# Side-chain chemistry at a mixed greasy and polar site on a ketopantoate reductase domain

## The problem this site poses

The target is the C-terminal domain of a ketopantoate reductase from *Komagataeibacter*, an enzyme family that makes pantoate on the way to vitamin B5. The site is chemically mixed. Greasy side chains from helices, strands and loops lie close to acidic groups, serines and exposed backbone, so a binder has to cover oil without stranding polar groups. The binder here is a small protein of 63 residues, built mostly from six strands. Every structure described below is a computed model, and whether a change helps, hurts or does nothing is likewise a computational judgment, not a measurement.

Target sequence: AVMGGTCFIVSKLDAQGRIVQTGSLPRLSVGERDGRDTPAARSIAEILSGPGFETVCSTHILQDMWDKWVLLASLGSICCLMRGTVGDVATQPAGQAFAQAVIHECAATAAAAGYPLRDATLKSTVSLLTKTDSTLTSSMFRDLLQGAPVEAQQIIGDLVRRARVHQIPTPLLDLADLNLRVYEQQRHA

Starting binder sequence: ERVRDVRREKMIDGRPTTLLYRITDEATVINLDDGRIYTLVYRRHSIDLYDSDGRLILKFPLM

Structure prediction before any mutation:
């Protein structure tokens, strides 16, 4: 069977990519892409539930992965386009409207692909990405600040291509994609 | 670099199985007593799960 996976972390990663637990254990989700609850998926979840990780089975892993993709693409676009934290953007005039517009493009694409965000998930994402006191940044933005390779194609570029298949307009994602492609060209020059 | 070994006894595939977790700053290697090996690699943008043959079998994207 073909499985998918996603991660919910209530703690941060440190500069080395390690999970830094400040209150709750990190939580992984695994599941069959077709949604079946299988012994194979349960076995993998049990194997991966070890020191420092809890892993659970999901019967909707593709939806979970799309929910995460919307979050990552939105966060990456917001931070990289505006060169700041979530809070840096959210405190500016039009900043919250901009963040919501980015989320809308990503969510519309997910919905067109068959994976509409549930209302609670959408509200949670909007809340997270419009908090005025937030120091949250995208890993793409942190790489950009360091002059490092940014993995924009897998997160933003692929989502733009999905939007094109479904004729969903994504002018903000297009700008983020362009911005990061220009950055990558300059980094190699 | 810190290395920590942890043993767990679990029912895996309906069989009592001893798992050895070898935990470092960069990865956790999981050895099952039936010979299977899984490796969780902690990367900047994801946690990647590899099987015994080094094939990537699951990717857990991070923020």
């Amino acid at each position: 069977a073909v499985m998918g996976g996603t991660c919910f972390i209530v703690s941060k990663l440190d500069a080395q990519g390690r999970i830094v637990q400040t209150g709750s254990l990190p939580r992984l989700s695994v599941g069959e892409r077709d949604g079946r609850d299988t012994p194979a998926a349960r076995s993998i979840a049990e194997i991966l539930s070890g020191p420092g990780f809890e892993t659970v089975c999901s019967t909707h892993i593709l939806q979970d992965m799309w929910d995460k993709w919307v979050l990552l693409a939105s966060l990456g676009s917001i931070c990289c386009l505006m060169r700041g934290t979530v809070g840096d953007v959210a405190t500016q005039p039009a900043g919250q409207a901009f963040a919501q517009a980015v989320i809308h493009e990503c969510a519309a694409t997910a919905a067109a692909a068959g994976y509409p965000l549930r209302d609670a998930t959408l509200k949670s994402t909007v809340s997270l990405l419009t908090k005025t006191d937030s120091t949250l940044t995208s890993s793409m933005f942190r790489d950009l600040l360091q002059g490092a390779p940014v993995e924009a194609q897998q997160i933003i570029g692929d989502l733009v291509r999905r939007a094109r298949v479904h004729q969903i307009p994504t002018p903000l994602l297009d700008l983020a994609d362009l911005n990061l492609r220009v950055y990558e060209q300059q980094r190699h020059a | 670099e810190r290395v920590r070994d942890v043993r767990r006894e679990k029912m895996i595939d309906g069989r009592p199985t001893t798992l050895l977790y070898r935990i470092t700053d960069e990865a956790t290697v999981i050895n099952l007593d039936d010979g299977r090996i899984y490796t969780l690699v902690y990367r900047r943008h994801s946690i990647d799960l590899y099987d015994s043959d080094g094939r990537l079998i699951l990717k857990f994207p991070l923020m």

Three regions of the target matter most. The first runs from S43 to F53 and offers I47, L48, P51 and F53 beside the acidic E46. The second is strand surface, M3 to C7 and L28 to V30. The third combines the leucines L71, L72 and L75 with S139, D143 and the stretch from E151 to I155. Each step below changes the working design, meaning the best predicted binder so far, and a change is kept only if the result is predicted to be better.

## Loop positions 26 and 45

Step 1 makes two changes in binder loops, E26R and H45S. The pair is a better predicted binder than the starting design, and both changes are carried forward. E26 has no lasting contact with the target, and R26 only grazes target Q16. H45 hydrogen-bonds to S139 and D143 and rests against S139 and E151, whereas S45 keeps just a hydrogen bond to E151. The direct contacts therefore shrink and do not explain the gain, nor can it be assigned to either change.

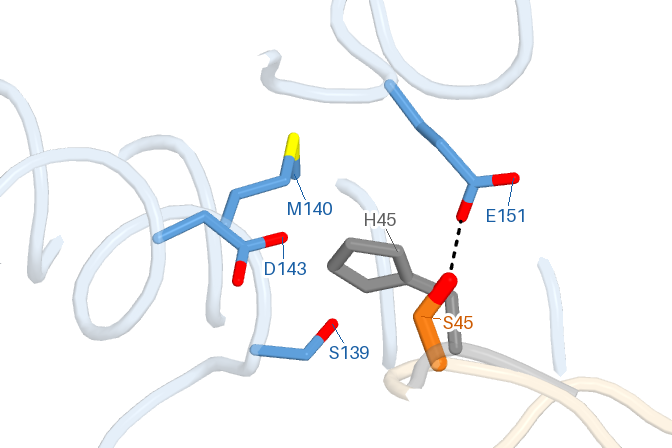
Close-up of the binder change H45S, with the old side chain in gray, the new one in orange, and target residues S139, M140, D143 and E151 in blue. Dashes in these pictures mark polar contacts in a single prediction; the text follows the consensus of the predictions, so the two can differ.

## The C-terminal residue and the leucine patch

Step 2 is a single change, M63L, at the binder's last residue. It is predicted to be helpful, and L63 joins the working design. M63 touches L71, L72, L75 and L136, while L63 touches only L71 and L75. Both residues hold S139 through two backbone hydrogen bonds, one to its backbone and one to its side chain. Leucine remains fully nonpolar, which suits a leucine-lined surface, but the narrower contact leaves the improvement itself unexplained.

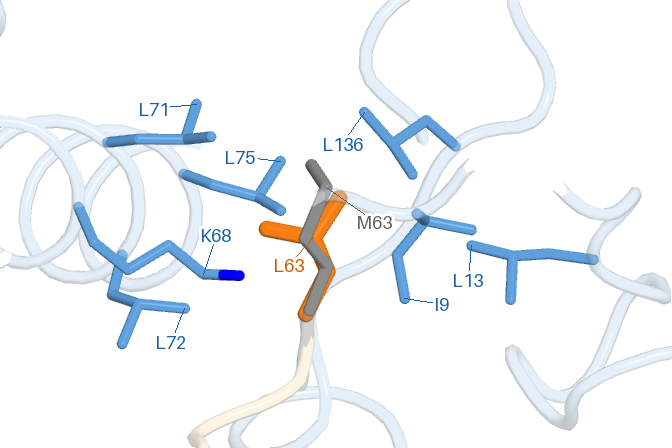
Close-up of the binder change M63L near target residues L71, L72, L75 and L136.

Step 3 pairs I30L, in strand 3, with L63V. Together they make a poorer predicted binder, so the working design keeps I30 and L63. L30 still meets I47 and L48, just as I30 does. V63 exchanges L71 for I9 and L72, stays on L75, and keeps its bond to the S139 backbone, but its other backbone hydrogen bond moves from S139 to R142. Valine's smaller side chain may fill this patch less well, though the partner change prevents a firm verdict.

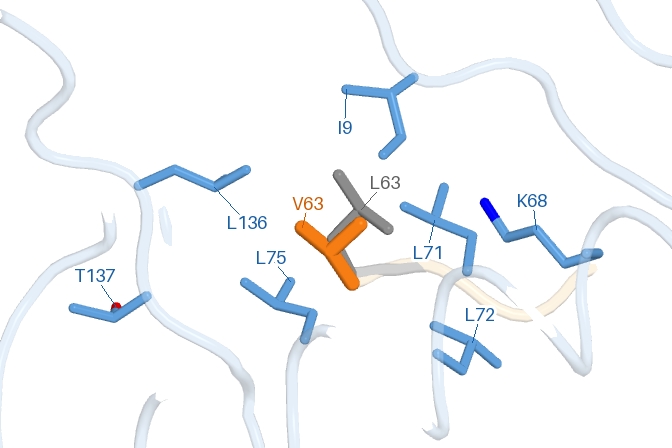
Close-up of the binder change L63V near target residues I9, L71, L72 and L75.

Step 4 tries K59W, in strand 6, with L63A. This combination is predicted to be strongly damaging and is dropped. Residue 59 grazes G5 as either lysine or tryptophan. A63 loses L71 and L75 and keeps only one of its two backbone bonds to S139, while Y42 elsewhere gains contact with F53. Alanine is probably too small to cover the leucines, but the two changes are not separated.

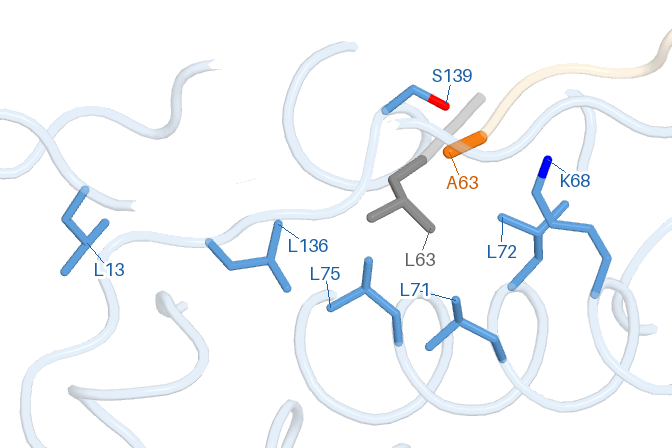
Close-up of the binder change L63A near target residues L71, L72, L75 and S139.

Step 5 combines L58I, also in strand 6, with L63T. The result is predicted to bind much more weakly, and the working design stands. I58 keeps M3 and V30 but leaves G4. T63 sits against S139 alone, without the leucines or either backbone bond. Nearby, P61 loses its backbone hydrogen bond to K68, although F60 gains L48. Threonine's polar hydroxyl is a likely poor match for the leucines, with the share owed to L58I unknown.

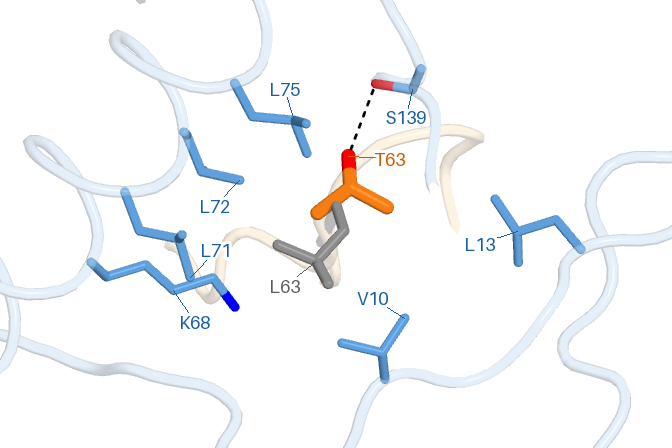
Close-up of the binder change L63T near target residues L71, L72, L75 and S139.

## Position 23 by P51, and position 61 by the E151 to I155 stretch

Step 6 brings together I23M in strand 2 and P61W in strand 6. The pair is predicted to be advantageous, and both changes enter the working design. I23 meets P51, and M23 reaches F53 as well. P61 touches L72, and W61 adds E151, A152, Q154 and I155 while keeping the backbone hydrogen bond to K68. S45 now bonds to S139 and, through its backbone, to E151, and F60 gains C7. Tryptophan's large aromatic surface plausibly helps it span this mixed patch, but this step alone cannot divide the credit.

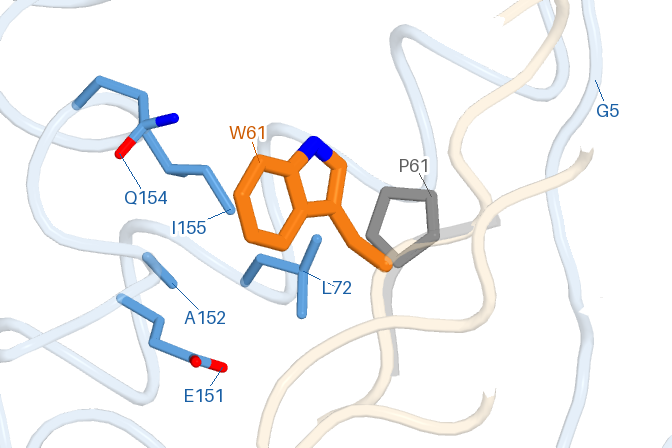
Close-up of the binder change P61W near target residues L72, E151, A152, Q154 and I155.

## Loop and edge positions 42, 43 and 25

Step 7 replaces two neighbors, Y42M at the end of strand 4 and R43I in the following loop. Predicted binding is weaker, and neither change is kept. Y42 has no lasting target contact, and M42 only skims L25. R43 lightly meets E151, and I43 meets nothing. S45 loses its bonds to S139 and E151, and W61 comes away from A152. Removing a positive charge near acidic E151 may contribute, though Y42M could matter too.

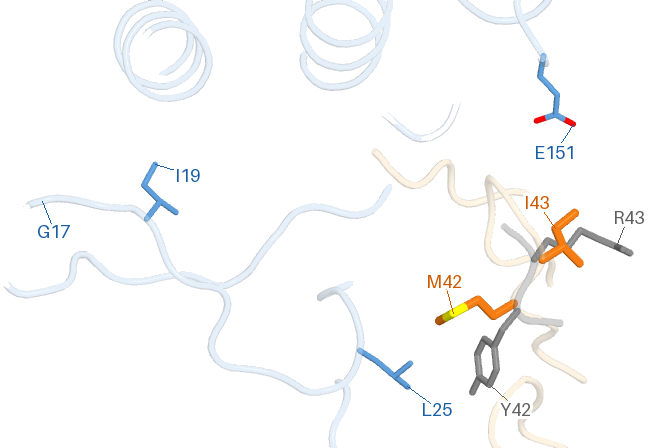
Close-up of the binder changes Y42M and R43I near target residues L25 and E151.

Step 8 is D25Y alone, in the loop after strand 2. It is predicted to be harmful, and D25 stays. Neither aspartate nor tyrosine holds a lasting target contact in these models, so the residue's own contacts explain nothing. The differences lie elsewhere: I12 loses E46, D13 loses its side-chain hydrogen bond to S43, and I30 loses I47, while V29 gains I47. An indirect effect seems likely, but its route is unclear.

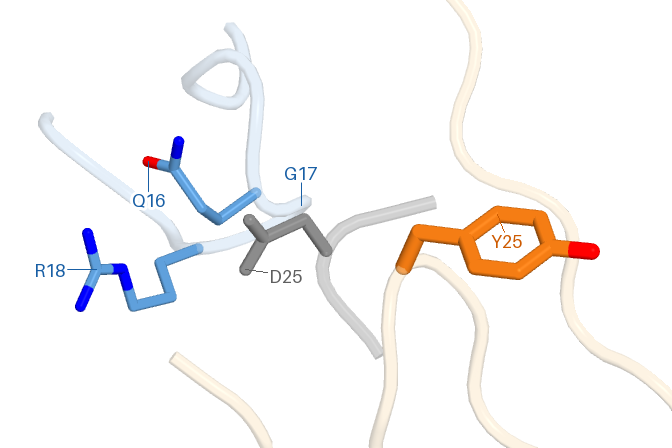
Close-up of the binder change D25Y near target residues Q16, G17 and R18.

## Strand residues along the target's sheet and the S43 to F53 segment

Step 9 changes R8M in strand 1 and F60Y in strand 6. The pair is predicted to be harmless, about level with the working design, which is left as it is. R8 only brushes P51, whereas M8 settles on G50 and P51. Y60 keeps G5, T6, C7 and L28, gives up V30, and gains a side-chain hydrogen bond to the backbone of S29. L63 loses one backbone bond to S139. Tyrosine keeps the aromatic ring, which may be why the swap is tolerated.

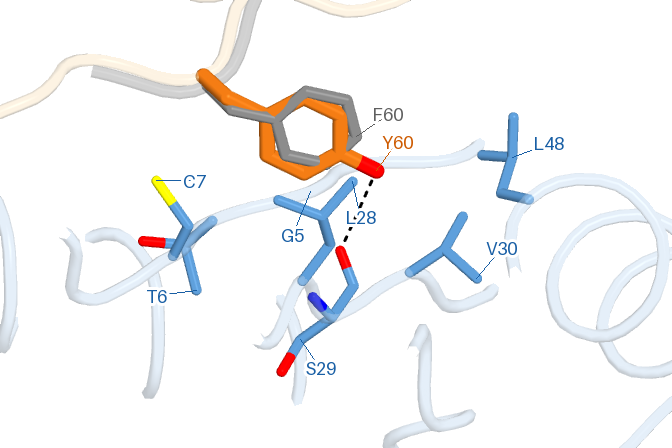
Close-up of the binder change F60Y near target residues G5, T6, C7, L28, S29 and V30.

Step 10 introduces K10N in strand 1 and Y21H in strand 2. This is a far poorer predicted binder, and both original residues remain. K10 forms a salt bridge with E46 and hydrogen-bonds to the backbone of E46 and S49, while N10 keeps only a hydrogen bond to E46. Y21 bonds to the backbone of I47 and S49 and covers S49, G50, P51 and F53, while H21 meets P51 alone. M23 also loses F53, and S45 loses its bonds. Uncharged asparagine cannot replace lysine's ionic pairing, a probable part of the cost, but the share of each change is unknown.

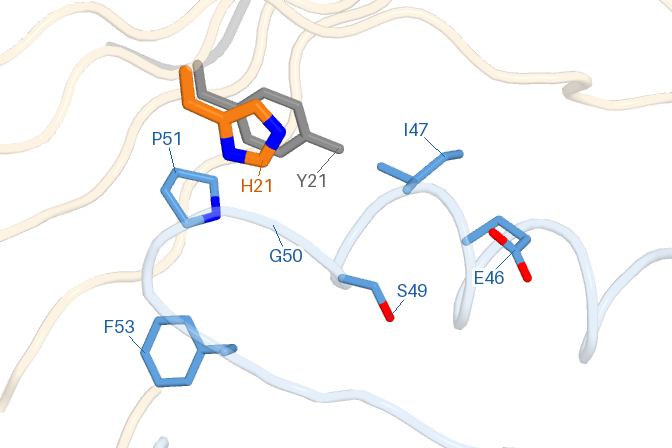
Close-up of the binder change Y21H near target residues I47, S49, G50, P51 and F53.

Step 11 makes R4K in strand 1 and I30V in strand 3. Predicted binding drops sharply, and the changes are discarded. R4 merely grazes P51, and K4 touches nothing. I30 lies against I47, a contact V30 fails to make. D13 loses its hydrogen bonds to S43 and L32 loses I47, despite new contacts from I12, A27 and V29. Valine is smaller than isoleucine and may leave I47 less covered, although R4K is not ruled out as a cause.

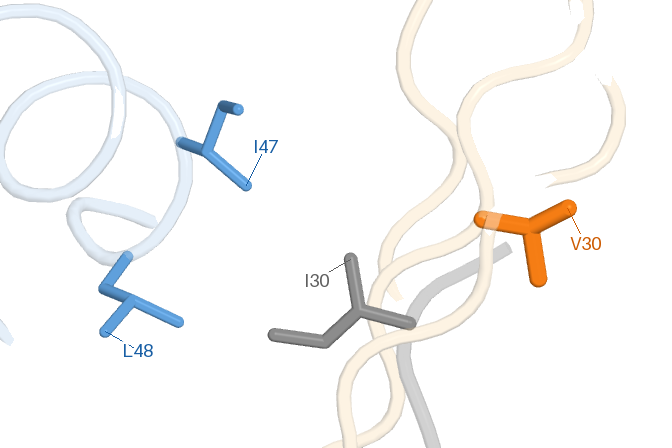
Close-up of the binder change I30V near target residues I47 and L48.

Step 12 tests I12V in strand 1 with K59Q in strand 6. Together they are predicted to be damaging, and the working design does not change. I12 touches E46 and I47, and V12 keeps only I47. Residue 59 brushes G5 either way. K10 loses its salt bridge with E46, and S45 loses its bonds to S139 and E151. Valine's smaller nonpolar surface could account for some of this, but the pair is not resolved.

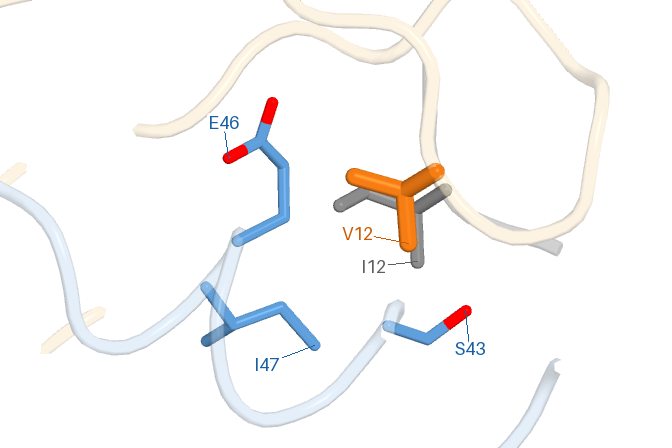
Close-up of the binder change I12V near target residues S43, E46 and I47.

## Positions 61, 45 and 63 beside S139 and E151

Step 13 is W61V alone. It is predicted to be severely harmful, so W61 stays. V61 keeps the backbone hydrogen bond to K68 and the contact with L72, but loses E151, A152, Q154 and I155. M23 also loses F53, and S45 loses its bonds to S139 and E151. Because nothing else is changed, this step ties the predicted loss to the tryptophan, most simply because valine is too small to cover the same patch.

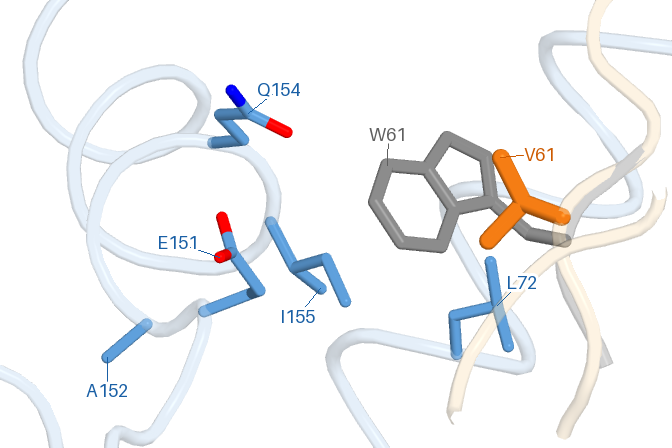
Close-up of the binder change W61V near target residues L72, E151, A152, Q154 and I155.

Step 14 sets R36E in strand 4 beside a second use of L63V. The outcome is a much poorer predicted binder, and neither change is adopted. R36 only skims I47, and E36 has no contact. V63 meets L72 alone, and its one remaining backbone hydrogen bond goes to R142, not S139. D13 loses its side-chain bond to S43, and S45 loses its bonds. Valine's small size is again a plausible factor, with R36E a possible contributor.

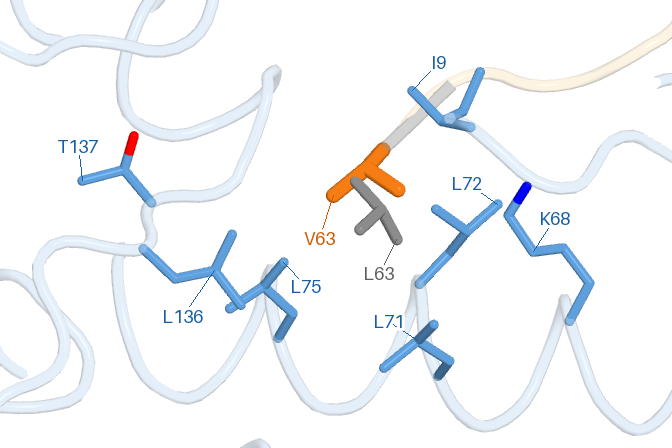
Close-up of the binder change L63V, made alongside R36E, near target residues L71, L72 and L75.

Step 15 joins S45Y to W61V. The combination is predicted to bind far more weakly, and the working design holds. Y45 hydrogen-bonds to D143 in place of S139 and E151. V61 retains only its backbone bond to K68, and L63 loses its bond to the S139 backbone. Since W61V is already very costly by itself in the predictions, the loss of tryptophan's surface may suffice, and the effect of S45Y remains unknown.

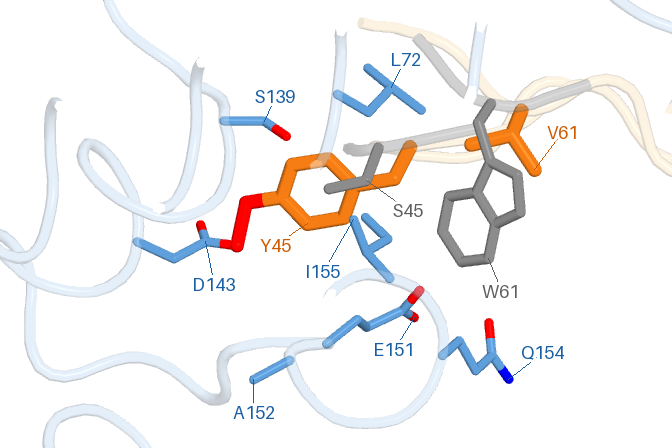
Close-up of the binder changes W61V and S45Y near target residues L72, S139, D143, E151 and I155.

Step 16 is L63H alone. It is predicted to be highly damaging, and L63 is retained. H63 leaves L71 and L75 and lies against K68, yet both backbone hydrogen bonds to S139 survive. W61 loses A152, and S45 loses its bonds. With its own backbone bonds intact, the likely problem is the side chain: histidine is more polar than leucine and suits the leucines poorly.

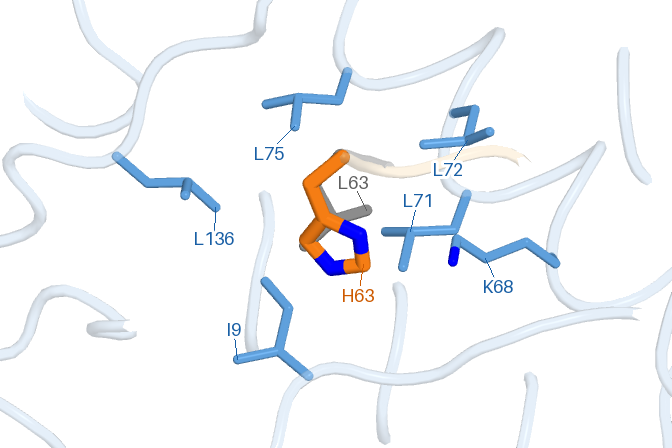
Close-up of the binder change L63H near target residues K68, L71, L72 and L75.

## Strands 1 and 3 at E46 and I47

Step 17 combines K10R with I30L. The pair is predicted to be strongly harmful, and the working design is unchanged. R10 keeps the salt bridge and contact with E46 but loses the hydrogen bonds to the backbone of E46 and S49. L30 holds I47 and adds L48. Charge alone therefore may not be enough at position 10, though I30L could share the blame.

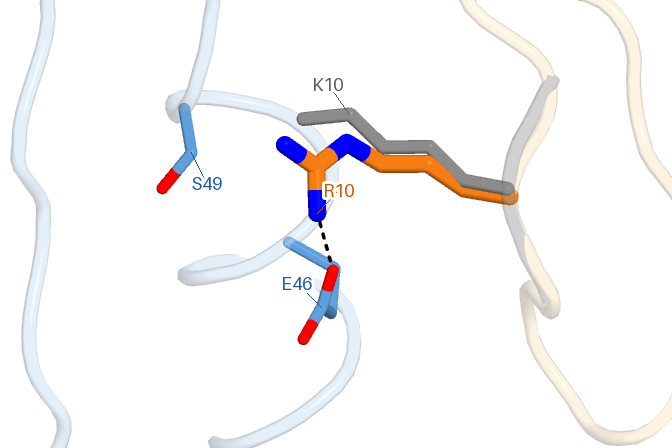
Close-up of the binder change K10R near target residues E46 and S49.

## The best predicted design

The best design overall is the one reached at step 6, carrying E26R, H45S, M63L, I23M and P61W. It is predicted to be a far better binder than the starting design.

Final binder sequence: ERVRDVRREKMIDGRPTTLLYRMTDRATVINLDDGRIYTLVYRRSSIDLYDSDGRLILKFWLL

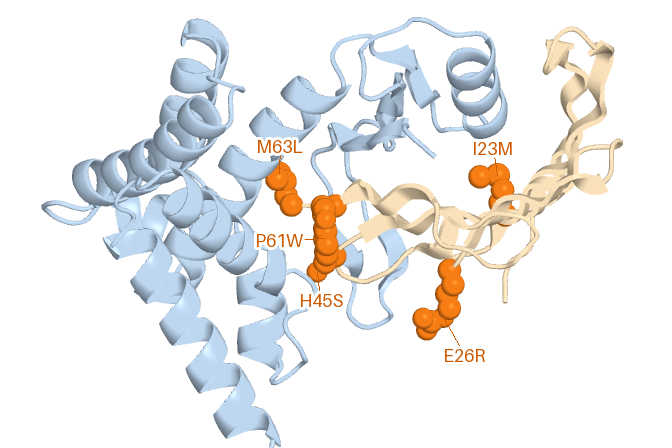
The whole final complex, with the target in pale blue, the binder in pale orange, and the side chains that differ from the start shown as orange spheres.

## What this target wants from a binder

The clearest predictions concern the binder's C-terminal end. Position 63 favors leucine, a nonpolar side chain against L71 and L75. Methionine is poorer and histidine much poorer when changed alone, and valine, alanine and threonine also do badly, though always with a partner change. Position 61 favors a broad aromatic: tryptophan covers L72 and the E151 to I155 stretch, and valine alone forfeits much of that. Its advantage over proline arrived together with I23M.

Around E46 to F53, the predictions favor lysine at position 10, tyrosine at 21 and isoleucine at 12 and 30. These supply a positive charge for E46, hydrogen bonds to exposed backbone, and nonpolar cover for I47. Every replacement tried there came with another change, so these preferences are less certain. At position 60, by the target's strands, an aromatic ring seems to be what counts, since tyrosine is tolerated alongside R8M.

The predictions advise against shrinking the side chains that cover I47 or the leucines, placing polar groups against those leucines, and giving up the positive charge beside E46. They also caution against treating residues without contacts as free to change, since D25Y is harmful by itself. Finally, gaining contacts is not a reliable guide: M63L improves the prediction while touching fewer leucines.